Shaping a minibinder against a NifB/NifX family protein

The starting design was a helical minibinder of 64 residues, modelled with its first two helices resting on a NifB/NifX family molybdenum-iron cluster-binding protein.

Target sequence: MALRVMKIALPETGGIVSGPGEAEMVRIYETEPSISIIEQYENPALTAPSARGIWMLRSALDRGASTIIVSGIGSHAFEFLEGKGDLYIAAGMGIEEAVENFKSGKLPKLDHPNHQSDHSHNNEQ

Starting binder sequence: NPQIEEFRRIFGWYLEQGFTEDELDFYYAAAAEIGDELGLSDEEMRRQYRIQIAEARRRARERQ

This is the structural model for those sequences.
Amino acid sequence: MALRVMKIALPETGGIVSGPGEAEMVRIYETEPSISIIEQYENPALTAPSARGIWMLRSALDRGASTIIVSGIGSHAFEFLEGKGDLYIAAGMGIEEAVENFKSGKLPKLDHPNHQSDHSHNNEQ
Amino acid sequence: NPQIEEFRRIFGWYLEQGFTEDELDFYYAAAAEIGDELGLSDEEMRRQYRIQIAEARRRARERQ
Repeated sequence: MALRVMKIALPETGGIVSGPGEAEMVRIYETEPSISIIEQYENPALTAPSARGIWMLRSALDRGASTIIVSGIGSHAFEFLEGKGDLYIAAGMGIEEAVENFKSGKLPKLDHPNHQSDHSHNNEQ
Repeated sequence: NPQIEEFRRIFGWYLEQGFTEDELDFYYAAAAEIGDELGLSDEEMRRQYRIQIAEARRRARERQ
């Protein structure tokens, strides 16, 4: 029954979950019957002059992803994804750990546009 | 207005990647992000968005 298969997209650099507009690669995982990678591709957002995170999200949605796991996201990107997929945060986490934590319900879901990261990069001056 | 010119250049790049009516919500989100980065008001961003989308539609129609 394919109706419960979930595709998860994660932008990453060196195997670590990254920002959608700055990551080098994007990985797509399926969670059923077990966690497995089904695609990885160079992040097309890196060629865009601006709005890079939104470009990455479109690329993942085009590949059928309904869950996006990122290190952070801006408000317009969040609003774009609204109604199209769900967003989770895994800053600094390895890809495999992030997918496992998502599947076990341990990742924080971002479900309202309430917070820009303080000065856009938490703990940045 | 250099902010408007830069908006047209960047958003124009997005439309040149292949315009299709099926992606209007994607184009709008990109335009809003570009507008914020450039400091355009929402009103001016929406105005420029409408102009450039209309131009993209016309060009797509002319290729048929």

From binder helix 1, Ile10, Trp13, Tyr14 and Gln17 lay along the target's stretch from Thr47 to Ala51 and against its Trp55. From helix 2, Phe26, Ala29, Ala32 and Glu33 covered a surface that included target Ile54, His76 and Phe80. Binder Glu23 and Asp25 formed salt bridges with target Arg58 and Lys84, while Asp36 and Glu37 hydrogen-bonded to target His76 and Ser50.

All structures here were computed, as was every verdict on whether a mutation helped, hurt or preserved binding; nothing was measured. Each round was compared with the template, meaning the best design up to that point.

Round 1. A32K lengthened a helix 2 alanine that rested on target His76. Predicted affinity was about the same, and the template stayed. The lysine kept the histidine contact and added a salt bridge to target Glu79. Exposed ion pairs compete with water, which may explain why this one earned nothing.

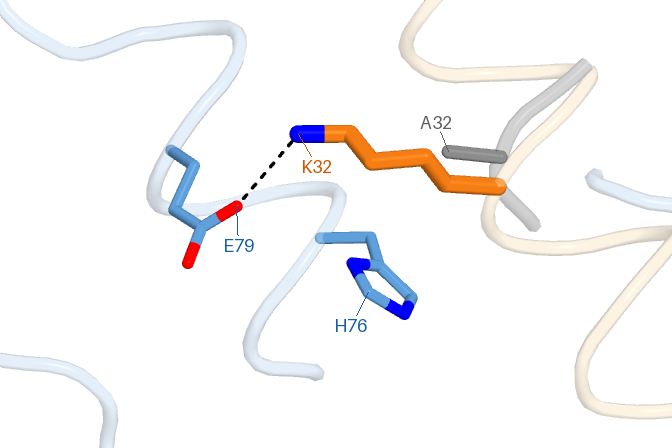
A32K beside target His76 and Glu79, with the old side chain in gray, the new one in orange and target residues in blue. Only one of the repeated predictions is pictured each time, with dashes for its possible hydrogen bonds; some don't hold up in repeat predictions, and the text doesn't count them.

Round 2. F26I replaced the helix 2 ring that sat among target Ile54, Trp55, Arg58 and Phe80. Predicted affinity was far lower, so Phe26 remained. Isoleucine reached only Arg58 and Phe80, and a new contact between binder Asp25 and Phe80 did not compensate. A short, branched side chain probably could not fill the space of a flat ring.

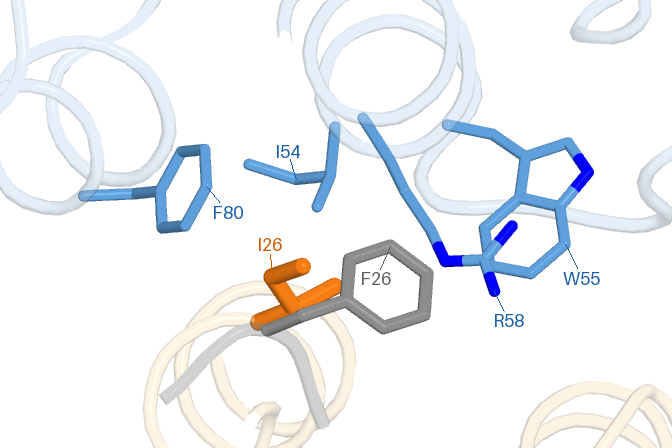
F26I with target Ile54, Trp55, Arg58 and Phe80.

Round 3. W13I changed the helix 1 tryptophan that spanned target Thr47, Ala48, Pro49 and Trp55. The mutant had much lower predicted affinity and was dropped. Ile13 made no lasting contact with the target. Neighbouring binder Tyr14 also exchanged its contacts with Ser50 and Ala51 for ones with Pro49 and a hydrogen bond to Trp55. The broad indole seemed both to cover the target and to keep its neighbour in place.

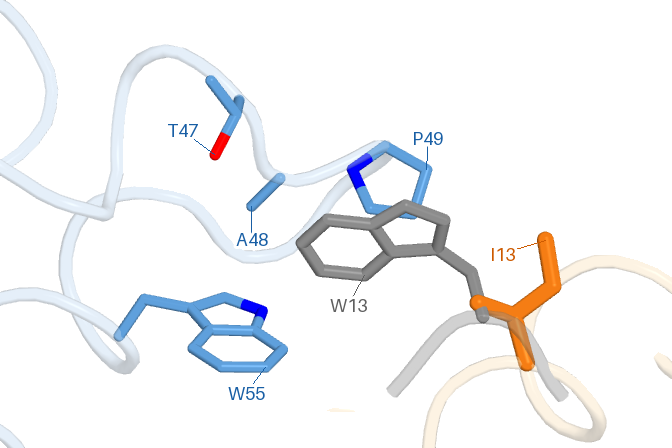
W13I with target Thr47, Ala48, Pro49 and Trp55.

Round 4. Y14F removed the hydroxyl from a helix 1 tyrosine that touched target Ala48, Ser50, Ala51 and Trp55 and hydrogen-bonded to the backbone of Ser50 and Ala51. Predicted affinity was higher, and this design became the template. Phe14 lay against Pro49, Ser50, Ala51 and Trp55 without those hydrogen bonds, while binder Glu33 lost contact with target Ile54. Burying a hydroxyl means stripping away its water, and the bonds it made may not have repaid that cost.

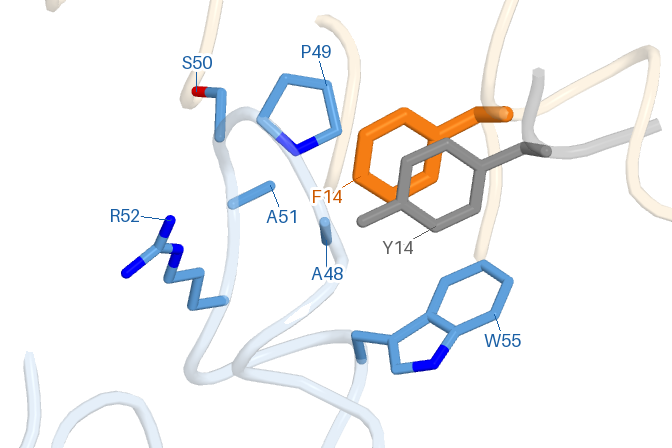
Y14F with target Ala48, Pro49, Ser50, Ala51, Arg52 and Trp55.

Round 5. E37D shortened the helix 2 glutamate that hydrogen-bonded to target Ser50. Predicted affinity hardly moved, and Glu37 was retained. Aspartate made the same bond, so the length of the side chain appeared to matter little.

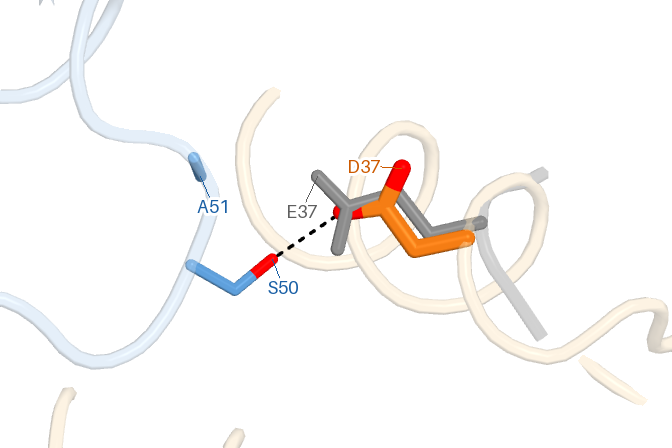
E37D beside target Ser50 and Ala51.

Round 6. F26H put a smaller, polar ring in place of the phenylalanine between target Ile54, Trp55, Arg58 and Phe80. The result was a far lower predicted affinity, and the template stood. Histidine still touched all four residues, so the contacts alone did not explain the loss. Its ring nitrogens were probably ill suited to such nonpolar surroundings.

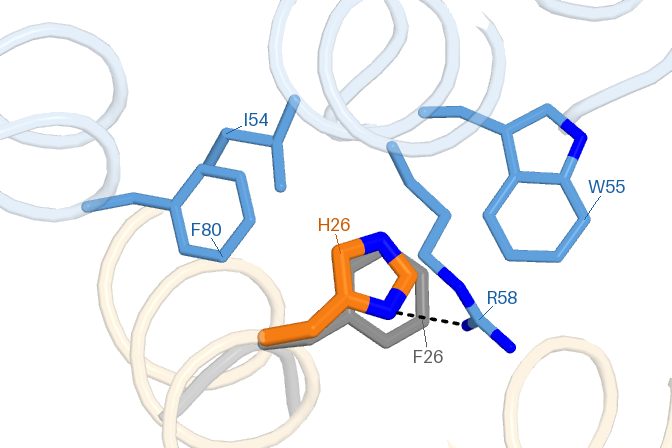
F26H among target Ile54, Trp55, Arg58 and Phe80.

Round 7. W13F substituted a single ring for the indole lying across target Thr47, Ala48, Pro49 and Trp55. Predicted affinity was lower, though the drop was less severe than with isoleucine, and Trp13 stayed. Phe13 touched only Pro49, and binder Gln17 came away from target Trp55. Aromatic character was apparently not enough without the reach of the double ring.

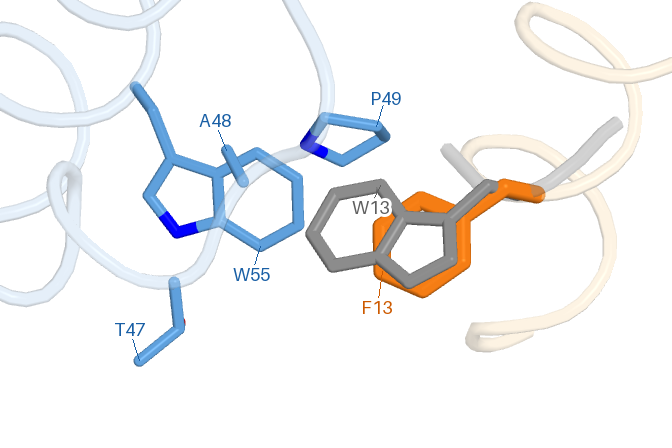
W13F with target Thr47, Ala48, Pro49 and Trp55.

Round 8. D42E lengthened a helix 3 aspartate that had no stable contact with the target. No real change in affinity was predicted, and the mutation was not kept. Glutamate made no stable contact either, consistent with a position outside the interface.

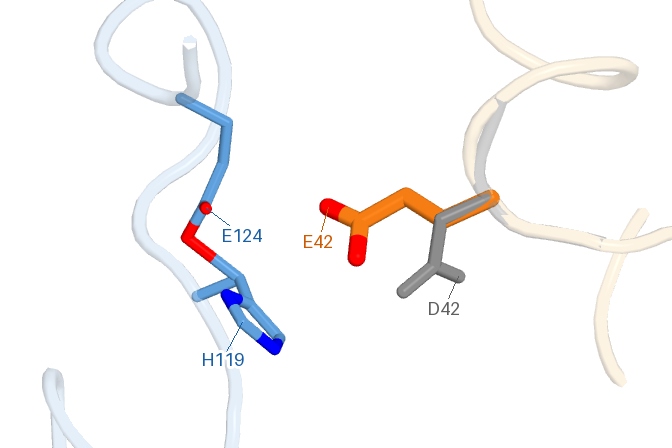
D42E with target His119 and Glu124, the old binder laid onto the new pose.

Round 9. E23D shortened a binder loop residue that paired with target Arg58 but also lay near the like charge of target Asp62. Predicted affinity held level, leaving the template as it was. Asp23 kept the salt bridge and no longer sat close to Asp62, and binder Phe14 picked up target Ala48. Any repulsion from Asp62 had presumably been mild.

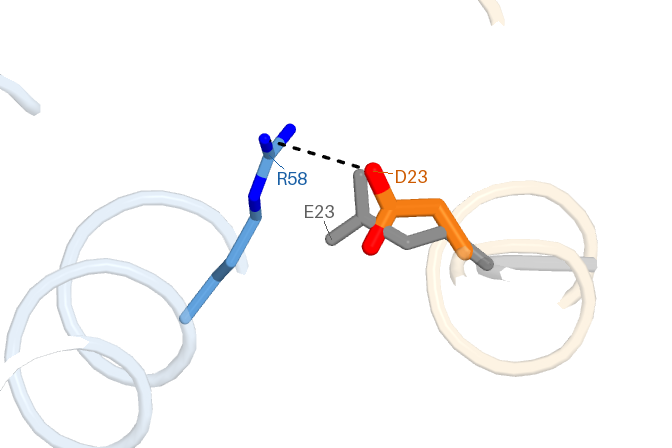
E23D beside target Arg58.

Round 10. E23L took the charge away from that same glutamate, the partner of target Arg58. The two designs came out about equal in predicted affinity, and Glu23 remained. Leucine only grazed the arginine. This suggested that the salt bridge contributed little overall, perhaps because nearby Asp62 or surrounding water offset it.

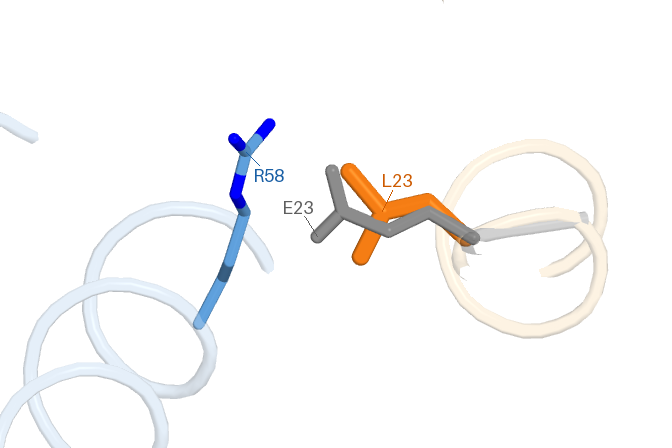
E23L beside target Arg58.

Round 11. A32R placed a long, basic side chain where alanine met target His76. Predicted affinity was essentially unchanged, so the template did not advance. Like lysine, arginine touched His76 and formed a salt bridge with target Glu79, another sign that this ion pair was worth little.

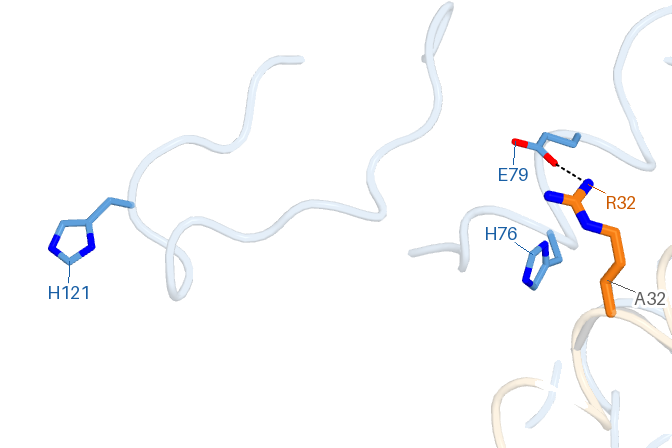
A32R with target His76, Glu79 and His121.

Round 12. F26W enlarged the ring nestled against target Ile54, Trp55, Arg58 and Phe80. The mutant was rejected with a far lower predicted affinity. Trp26 kept three of those partners but lost Trp55, and was probably too bulky to seat properly. Taken with isoleucine and histidine, this pointed to a site selective for size, shape and polarity together.

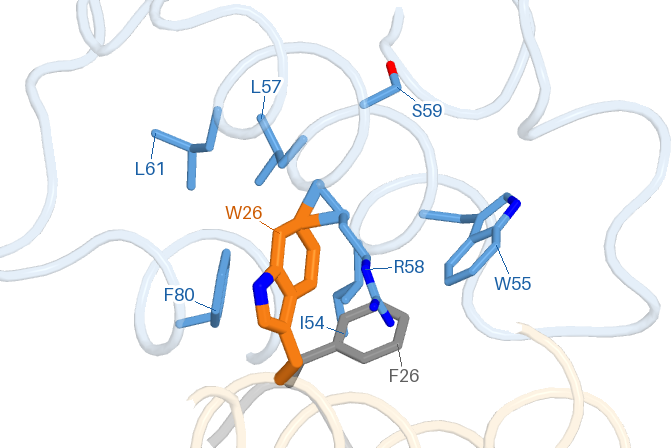
F26W with target Ile54, Trp55, Leu57, Arg58, Ser59, Leu61 and Phe80.

Round 13. A32V added nonpolar bulk to the alanine facing target His76. Predicted affinity stayed much the same, and Ala32 was kept. Valine touched only the same histidine, while binder Phe14 gained a contact with target Ala48. Position 32 behaved like an edge site, with room for varied side chains and little to offer any of them.

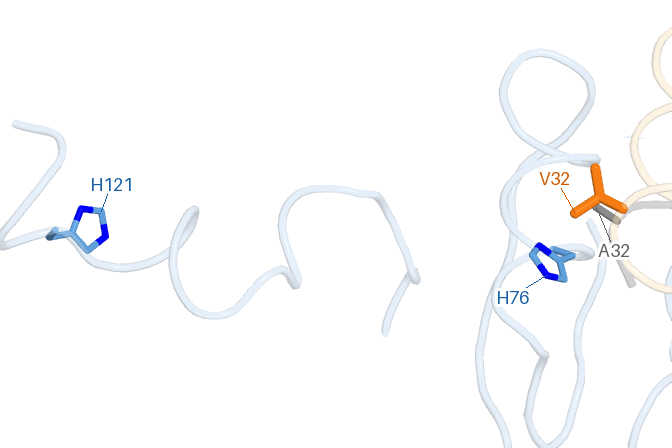
A32V with target His76 and His121.

Round 14. A30V enlarged a helix 2 alanine that only brushed target Ala51 and Ile54. Predicted affinity came out higher, and the design, now carrying Y14F/A30V, became the template. Val30 settled against both residues, although binder Phe14 lost its contact with Ala51 and binder Ala29 its contact with Ile54. The added methyl groups likely filled a nonpolar gap that the surrounding side chains had covered only loosely.

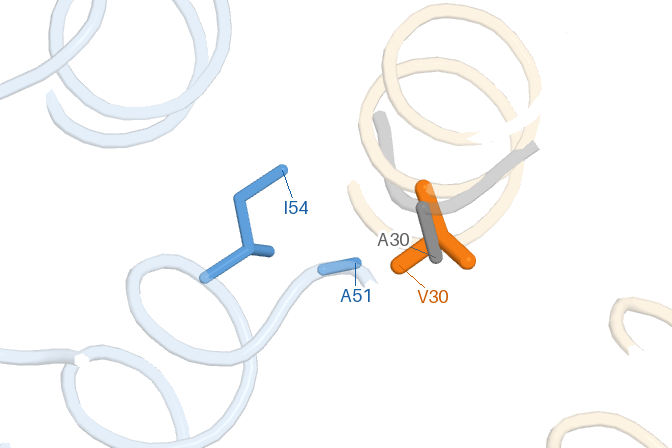
A30V with target Ala51 and Ile54.

Round 15. E37D again shortened the hydrogen-bonding partner of target Ser50, this time with Val30 present. Predicted affinity was on a par with the template, which was retained. Aspartate preserved the bond, as it had before.

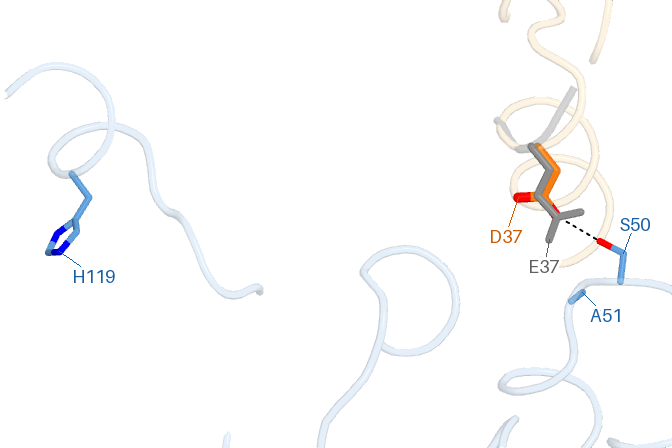
E37D with target Ser50, Ala51 and His119.

Round 16. E37M exchanged the carboxylate bonded to target Ser50 for an uncharged, flexible side chain. This made no appreciable difference to predicted affinity, and Glu37 stayed. Methionine leaned on Ser50 without a hydrogen bond, so that bond seemed to be replaceable by simple contact.

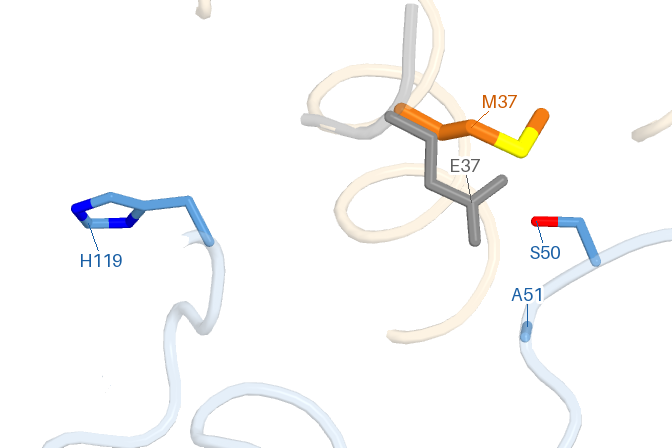
E37M with target Ser50, Ala51 and His119.

The best design overall was Y14F/A30V. Its predicted affinity was far higher than that of the start, and its interface was modelled with confidence.

Final binder sequence: NPQIEEFRRIFGWFLEQGFTEDELDFYYAVAAEIGDELGLSDEEMRRQYRIQIAEARRRARERQ

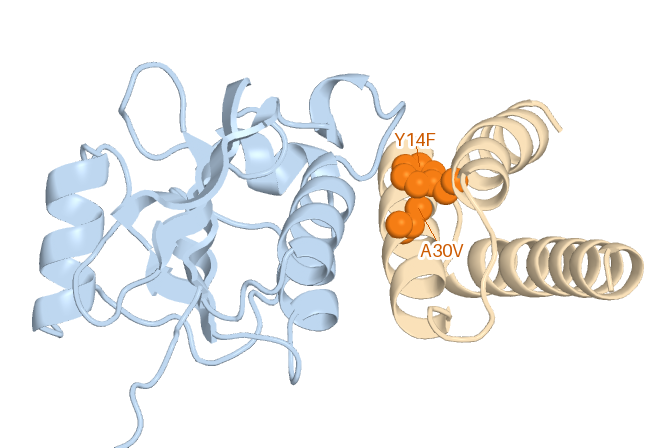
The final complex, with the target in pale blue, the binder in pale orange and the side chains that differ from the start as orange spheres.

Overall, the predictions favored closely fitted nonpolar side chains at four binder positions. Position 13 did best with tryptophan, broad enough to span target Ala48, Pro49 and Trp55. Position 14 preferred phenylalanine to tyrosine against the same loop and Trp55. Position 26 called for phenylalanine among target Ile54, Trp55, Arg58 and Phe80, and position 30 preferred valine to alanine over target Ala51 and Ile54.

Binder positions 23, 32 and 37 accepted every substitution tried, and making or breaking their salt bridges and hydrogen bonds left predicted affinity about the same. The other contacts, including Asp25 with target Lys84 and Asp36 with target His76, went untested. The predictions argued against shrinking Trp13, against a smaller, larger or more polar residue at 26, and against keeping a hydroxyl at 14 merely because it formed hydrogen bonds.